# Fitting a nanobody to a Lachnospiraceae stress protein

A proline sits at the start of a helix on our target, a stress protein from Lachnospiraceae. Its ring offers a nonpolar surface, with more helix and several charged side chains nearby. Our binder is a nanobody.

Target sequence: MLKHIVMWNIKKEVKDVEKVKREAKEAIEGLYGKVPAIQKITFVTETLPSSNMDVAVIAEVKDEEALKAYATHPLHVEAGEKFIRPFMENRSCIDFFY

Starting nanobody: QVQLQESGGGLVQAGGSLRLSCAVSGSITSNYRMDWYRQAPGKQRELVASLILGVLTYYADSVKGRFTITRDNAKNTVYLQMNSLKPEDTAVYYCHALKYLDEDYEDYDRYWGQGTQVTVSS

Here is the predicted structure of the unmutated complex.
Amino acid sequence: MLKHIVMWNIKKEVKDVEKVKREAKEAIEGLYGKVPAIQKITFVTETLPSSNMDVAVIAEVKDEEALKAYATHPLHVEAGEKFIRPFMENRSCIDFFY
Amino acid sequence: QVQLQESGGGLVQAGGSLRLSCAVSGSITSNYRMDWYRQAPGKQRELVASLILGVLTYYADSVKGRFTITRDNAKNTVYLQMNSLKPEDTAVYYCHALKYLDEDYEDYDRYWGQGTQVTVSS
């Protein structure tokens, strides 16, 4: 199994942070069952004060081929364009087998 | 820099078939996602079919089982075979491409064709 973890900060100019978090969570977690490569997906919006990042996606896929299929799937790309890219910055990513 | 030209649209009776073609300037490689979209009058443009990295397919529920996206790399052409056409399939059909610029698929360029009209009469 492969874990794909991406973290962001929310852009400082975002006015309604709670709306952005809620809508991103719904859109990204809603890909489960629609994007076949996704084995598990969680979008984190509630963090502890020790965190220096605001939100994260934790996706689990079978292997590197599945990761590519996930990354390029039209539903995933559209969700990212609508709910992530306009509102998020400082993208950091780690991919690993477990 | 990538140009897409659709052809094969026209008038067809319900239940009929059409094959749309999309000629792509340059070589279609594994770093492309090739798509067909459609837009009916007064509606938003919607995704119909995708050929993902040359091997995987996605279809909208409204066309699944009736439409097939394929590719001919020798001709640099993508096809949409449309069978069992219904009046609600009437739309301008657009060829679309995402050309990925890096290996993590985070950066891409987007290209649109000019569209081809498909009209399905009852």
């Amino acid at each position: 199994m492969l874990k794909h973890i991406v973290m962001w900060n929310i852009k400082k100019e975002v006015k309604d942070v709670e709306k952005v978090k809620r809508e991103a969570k719904e859109a990204i977690e809603g890909l489960y069952g629609k994007v076949p490569a996704i084995q598990k997906i969680t979008f984190v919006t509630e963090t502890l004060p020790s965190s220096n990042m605001d939100v994260a996606v934790i996706a689990e896929v079978k292997d590197e081929e599945a990761l590519k299929a996930y990354a390029t799937h039209p539903l995933h790309v559209e969700a990212g364009e609508k709910f992530i890219r306009p509102f998020m910055e400082n993208r950091s990513c780690i991919d690993f087998f477990y | 820099q990538v140009q897409l030209q659709e052809s094969g649209g026209g008038l067809v009776q319900a239940g009929g078939s059409l094959r749309l073609s999309c000629a792509v300037s340059g070589s279609i490689t594994s770093n492309y996602r090739m798509d067909w979209y459609r837009q009916a009058p007064g509606k938003q443009r919607e995704l119909v079919a995708s050929l993902i990295l040359g091997v995987l397919t996605y279809y909208a529920d409204s066309v699944k089982g009736r439409f097939t996206i394929t590719r001919d790399n020798a001709k640099n052409t993508v096809y949409l075979q449309m069978n069992s056409l219904k009046p609600e399939d009437t739309a301008v059909y657009y060829c679309h491409a995402l050309k990925y610029l890096d290996e993590d698929y985070e950066d891409y360029d987007r290209y649109w064709g000019q569209g081809t009209q498909v009209t399905v009469s009852s």

The structures and outcomes here are all model predictions, untested by experiment. Numbering runs sequentially along each chain, rather than by an antibody scheme.

The proline is the target's P74. The nanobody's CDR1 and CDR2 loops gather around it and T72, while CDR3 reaches toward the target's V77, E81, R85 and R91. Substitutions are always in the nanobody, and each mutant is compared with its parent, the best design so far.

## S50I and R110E

S50 in CDR2 rests on the target's P74, and R110 in CDR3 forms a salt bridge with its E81. How does binding shift, if at all, with S50I and R110E?

Prediction: It shifts sharply downward. No reliable pose emerges. Isoleucine may crowd the proline, and glutamate may repel E81.

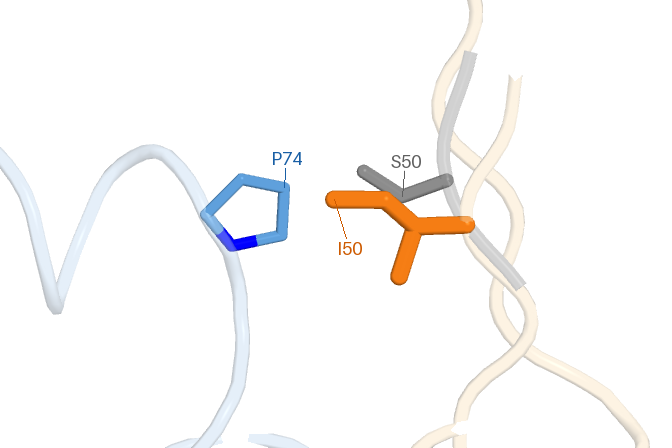
S50I near the target's P74, with the old side chain gray, the new one orange and target residues blue. These views use one predicted model apiece and draw its polar contacts as dashes; some don't hold up in repeat predictions, and the text doesn't count them.

## I52L and Y108D

I52 in CDR2 touches the target's T72, H73 and P74. Y108 in CDR3 lies against its V77 and hydrogen-bonds to E81. Do I52L and Y108D damage the interface?

Prediction: Yes, binding likely suffers badly. The model cannot place this mutant confidently. Trading a ring for a negative charge beside E81 is a plausible cause, though leucine's different branching could contribute.

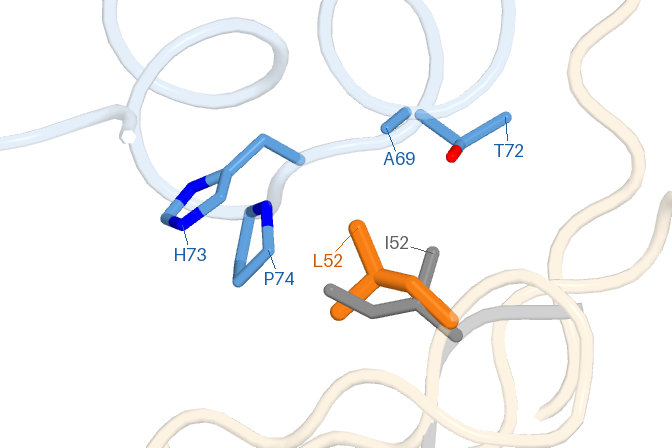
I52L with the target's A69, T72, H73 and P74.

## Y100F

Y100 in CDR3 leans on the target's T72. Should Y100F bind worse than the parent?

Prediction: No, it should bind better. F100 touches both T72 and V77, and the nanobody's D104 gains a salt bridge to the target's R91. Losing the hydroxyl probably suits this largely nonpolar spot. This mutant becomes the parent.

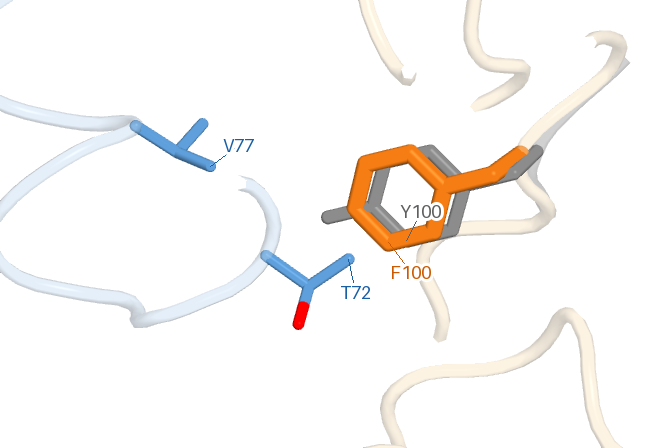
Y100F with the target's T72 and V77.

## S50D and D104E

S50 meets the target's P74, and D104 in CDR3 pairs with its R91. Do S50D and D104E make a better or a worse binder?

Prediction: A worse binder. D50 still touches P74, but the nanobody's I52 loses H73 and P74, and E104 finds no steady partner. A charge against the proline and the broken salt bridge could both be costly.

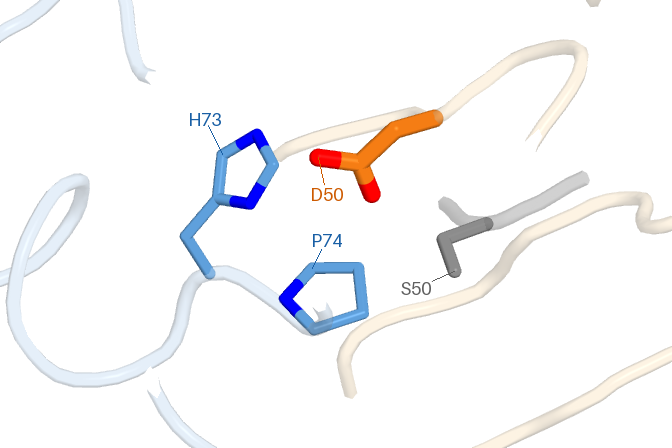
S50D with the target's H73 and P74.

## F100L and Y108L

F100 and Y108 both touch the target's V77, with F100 also on T72 and Y108 bonded to E81. Might F100L with Y108L bind more poorly?

Prediction: Yes, much poorer binding is expected. L100 keeps only T72, while L108 grazes V77 and loses E81. Leucines seem too short to replace this pair of rings.

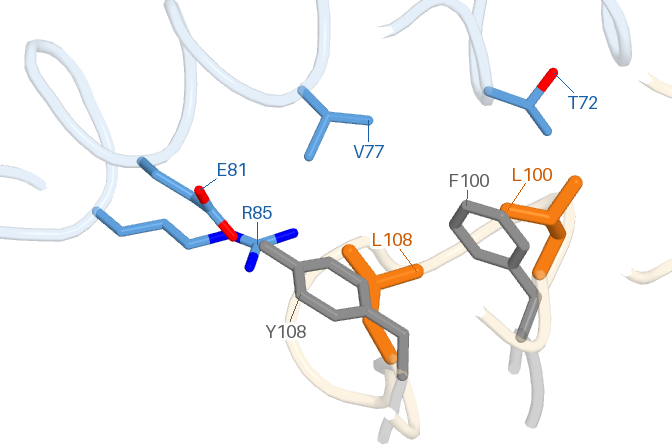
Y108L and F100L with the target's T72, V77, E81 and R85.

## N31I and R33T

In CDR1, N31 has no steady target contact, while R33 hydrogen-bonds to the backbone of the target's T72 and lies on P74. Which way do N31I and R33T move binding?

Prediction: Far downward. I31 stays clear of the target and T33 keeps both of arginine's contacts, so the contacts offer little explanation.

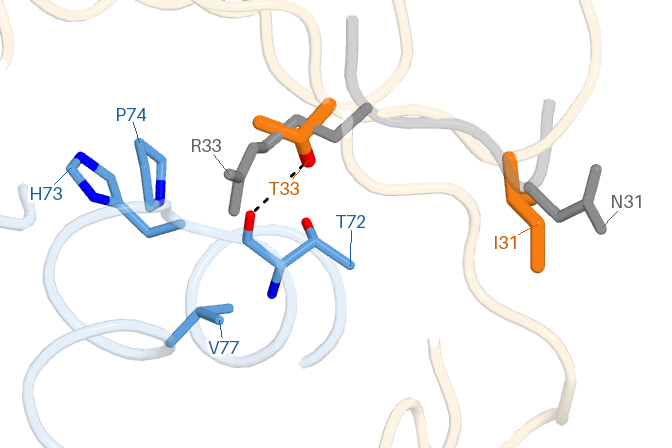
R33T and N31I with the target's T72, H73, P74 and V77.

## I52F and L98F

I52 now touches the target's H73 and P74, and L98 in CDR3 touches its V77. Do I52F and L98F harm the interface?

Prediction: Yes, binding likely suffers. F98 keeps V77, but F52 moves to K68 and T72. The ring may not fit where isoleucine did, although either substitution could be responsible.

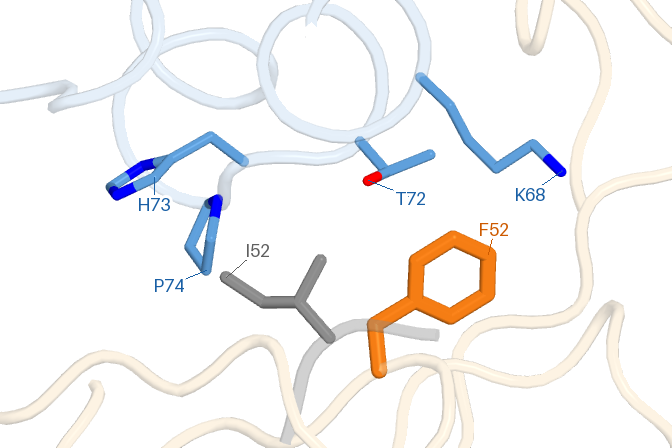
I52F with the target's K68, T72, H73 and P74.

## D104I

D104 makes a salt bridge with the target's R91. Should D104I fall behind the parent?

Prediction: Yes, it should bind worse. I104 only brushes A71 and R91, which probably cannot repay the lost charge pair.

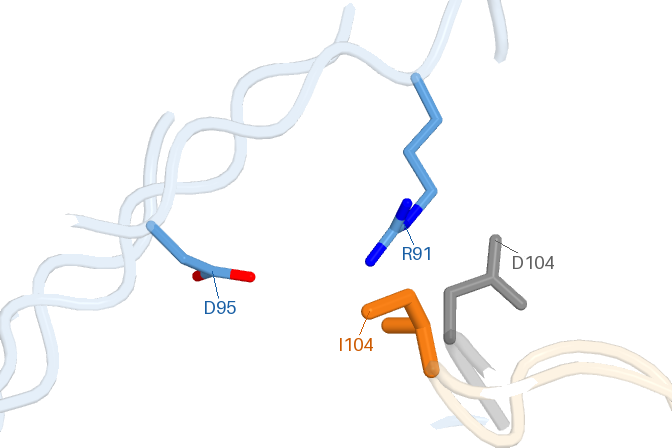
D104I with the target's R91 and D95.

## S50N

S50 sits against the target's P74. Is S50N a better or a worse binder?

Prediction: A much worse one. N50 still touches the proline, but the nanobody's I52 and Y58 lose it. Isoleucine, aspartate and asparagine are all larger than serine, which suggests space is tight here.

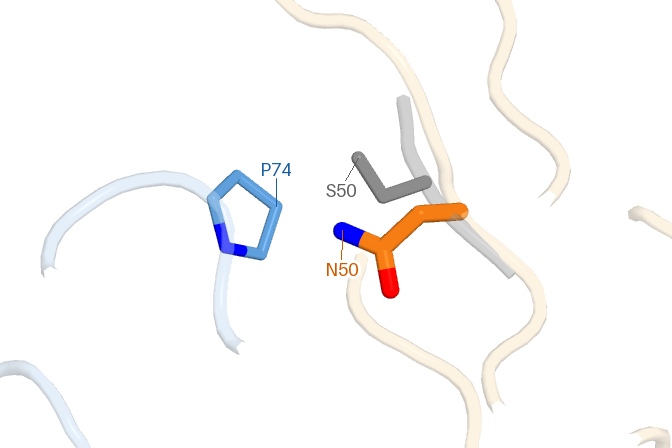
S50N beside the target's P74.

## Y58L and R110Y

Y58 in CDR2 spans the target's H73, P74 and L75, and R110 pairs with its E81. Would we expect poorer binding from Y58L with R110Y?

Prediction: Yes, far poorer. L58 no longer reaches L75, and Y110 has no stable contact. Reduced nonpolar coverage and the missing salt bridge may both count.

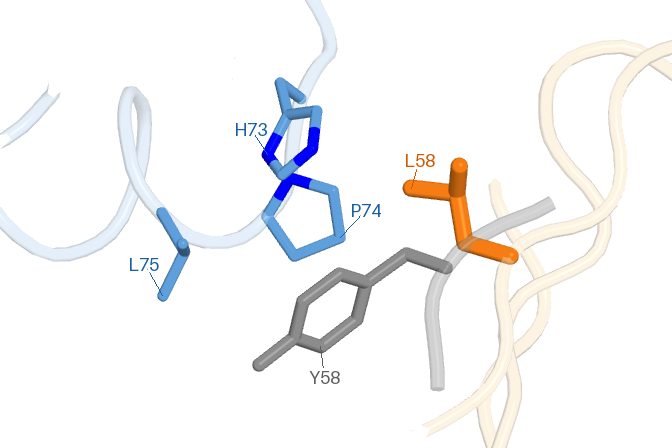
Y58L with the target's H73, P74 and L75.

## Y58R

Y58 covers the target's H73 through L75. How does binding respond to Y58R alone?

Prediction: It drops steeply. R58 makes no lasting contact, and the nanobody's I52 loses H73 and P74. This patch appears to prefer a broad ring to a flexible, charged chain.

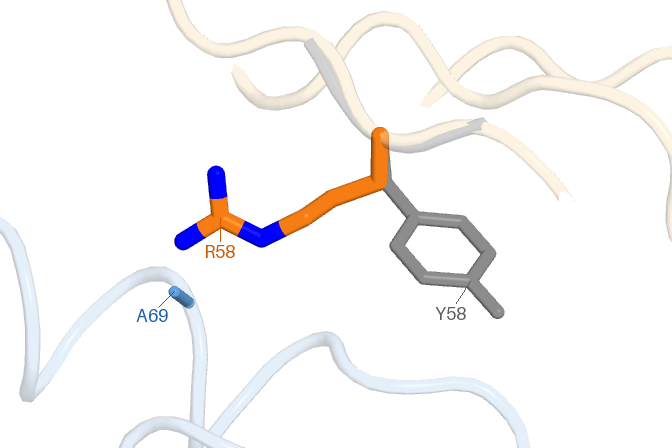
Y58R near the target's A69, with the old binder laid onto the new pose.

## L53Y

L53 in CDR2 rests against the target's K68. Does L53Y damage the interface?

Prediction: No, binding likely holds about level. Y53 keeps K68 and adds a hydrogen bond to E65, perhaps too exposed to water to gain much. The parent stays.

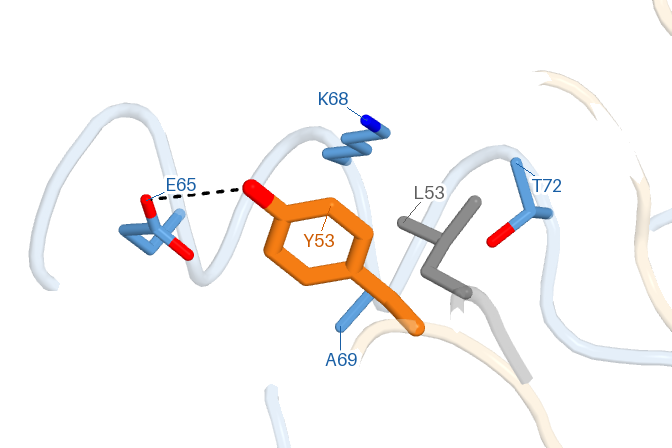
L53Y with the target's E65, K68, A69 and T72.

## R33K

R33 bonds to the target's T72 backbone and touches P74. Should R33K bind worse than the parent?

Prediction: Yes, much worse. K33 keeps P74 but loses the hydrogen bond, and several CDR2 contacts slip. Positive charge alone seems insufficient, so arginine's shape probably matters.

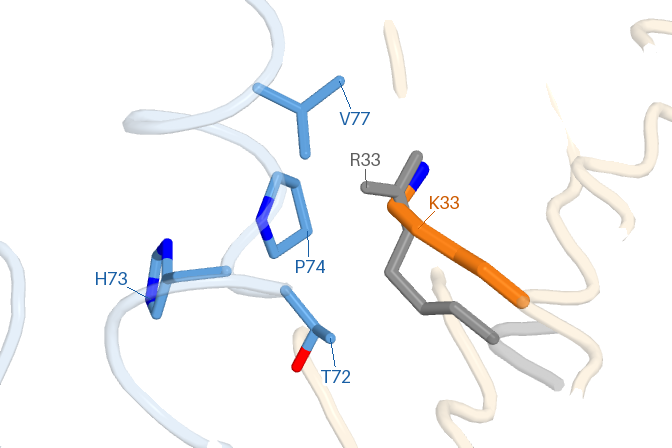
R33K with the target's T72, H73, P74 and V77.

## T29S and F100Y

T29 in CDR1 has no steady target contact, and F100 touches the target's T72 and V77. Do T29S and F100Y make the binder better or worse?

Prediction: Worse. S29 remains out of contact. Y100 bonds to the T72 backbone but gives up V77, and the D104 salt bridge disappears. This mirrors Y100F, pointing to the hydroxyl.

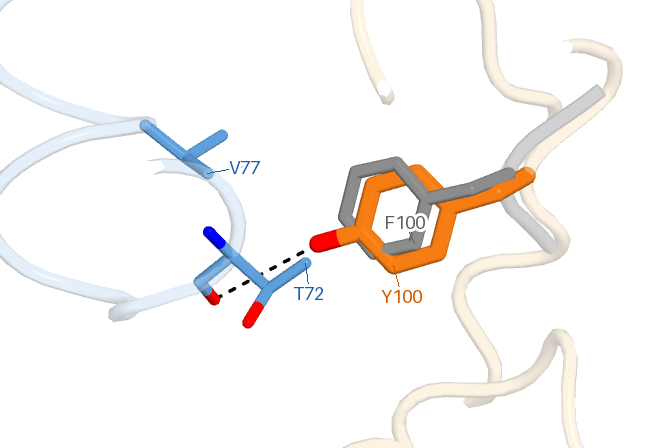
F100Y with the target's T72 and V77.

## L53N and D109E

L53 touches the target's K68, while D109 in CDR3 has no regular partner on the target. Might L53N with D109E bind more poorly?

Prediction: No, it should bind better. N53 touches K68 and A69, the nanobody's S30 gains a backbone hydrogen bond with K68, and E109 stays out of contact. A compact polar residue may suit this edge, but the credit cannot be divided. Both substitutions carry forward.

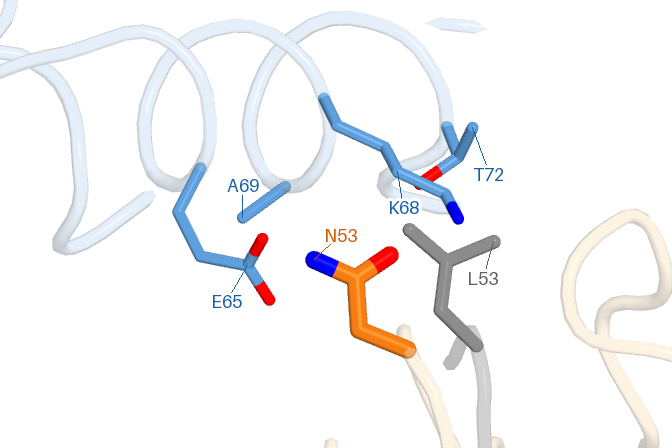
L53N with the target's E65, K68, A69 and T72.

## Y32D and L98F

Y32 in CDR1 makes no steady target contact, and L98 meets the target's V77. Where do Y32D and L98F take binding?

Prediction: Downward. D32 finds no partner and F98 still touches V77, while the target's K68 bonds to the nanobody's N31 instead of S30. The cause is unclear, though both mutants containing L98F have fared worse.

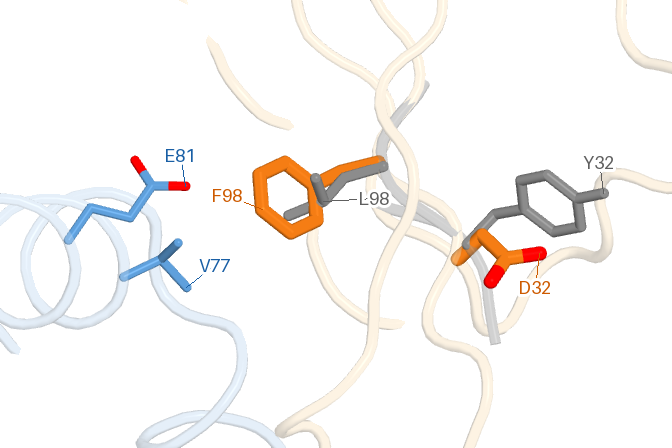
L98F and Y32D with the target's V77 and E81.

## N31I and Y32D

Neither N31 nor Y32 consistently touches the target. Do N31I and Y32D together hurt binding?

Prediction: No, they likely benefit it. D32 now forms a salt bridge with the target's K68, and the nanobody's N53 hydrogen-bonds to T72. I31 makes no contact but may help position the loop. Each substitution fared poorly in other company, so context seems to matter. This mutant is the new parent.

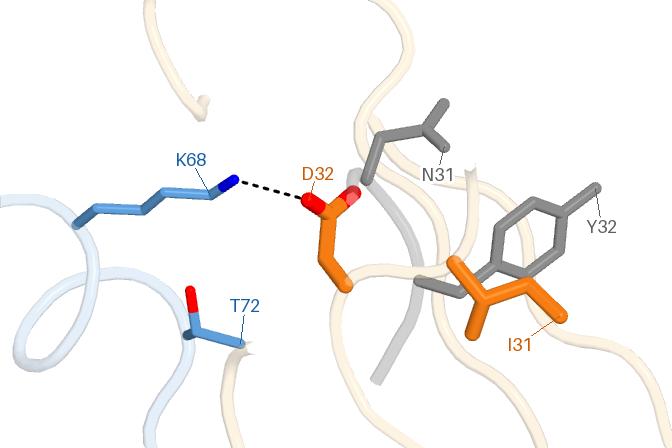
Y32D and N31I with the target's K68 and T72.

## D32F and Y108F

D32 pairs with the target's K68, and Y108 touches its V77 and E81, hydrogen-bonding to the latter. Should D32F with Y108F trail the parent?

Prediction: Yes, it should bind far worse. F32 loses K68, and F108 keeps its packing without the hydrogen bond. Either polar loss, or both, could explain the drop.

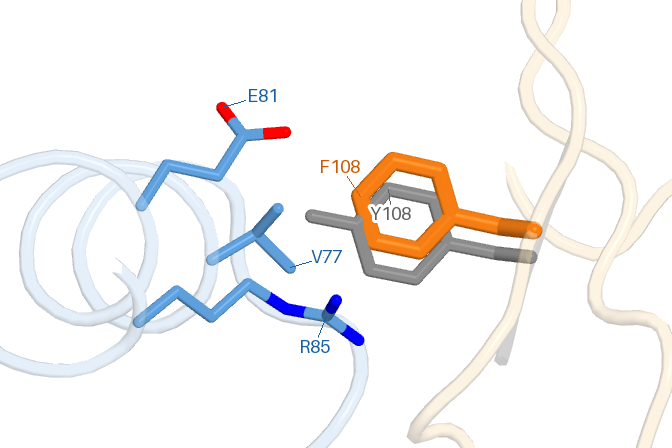
Y108F with the target's V77, E81 and R85.

## R33T

R33 now packs against the target's T72 as well as P74, and keeps its bond to the T72 backbone. Is R33T alone a better or a worse binder?

Prediction: A much worse binder. T33 retains that bond and P74, but the nanobody's residues 33, 52 and 53 stop packing on T72, and D32 loses K68. With lysine also faring poorly, arginine's long, flat-tipped side chain may be what organizes its neighbors.

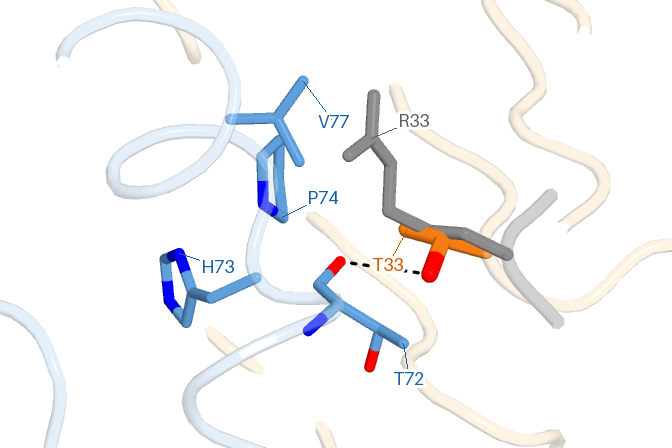
R33T with the target's T72, H73, P74 and V77.

## What this target wants

The best design carries N31I, Y32D, L53N, Y100F and D109E. It is predicted to bind far better than the starting nanobody, with a confidently modelled interface.

Final nanobody: QVQLQESGGGLVQAGGSLRLSCAVSGSITSIDRMDWYRQAPGKQRELVASLINGVLTYYADSVKGRFTITRDNAKNTVYLQMNSLKPEDTAVYYCHALKFLDEDYEDYERYWGQGTQVTVSS

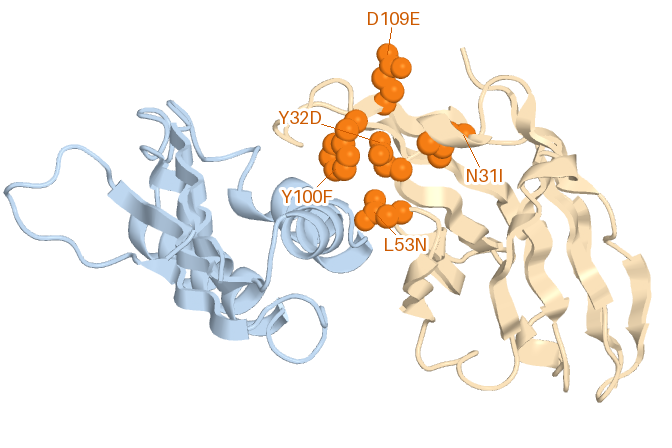
The final complex, with the target pale blue, the binder pale orange and side chains that differ from the start as orange spheres.

Around the target's T72 to L75, the predictions favor a close fit from the nanobody: arginine at 33, a small serine at 50, isoleucine at 52 and tyrosine at 58, with framework L47 also touching P74. In CDR3 they favor phenylalanine at 100, which ends up against A71 and T72, and leucine at 98 and tyrosine at 108 against V77. Evidence for 52, 98 and 108 comes only from paired substitutions.

Around that center, they favor complementary charges: the nanobody's D32 (alongside I31) for the target's K68, R110 for E81, and E106, never varied, for R85 and R91. Aspartate at 104 beats isoleucine, although its salt bridge is absent from the final model. Position 53 is more tolerant, with asparagine in the best design.

The predictions argue against enlarging S50, replacing R33, restoring the hydroxyl at 100, removing the interface's aromatic rings or placing negative charge beside the target's E81.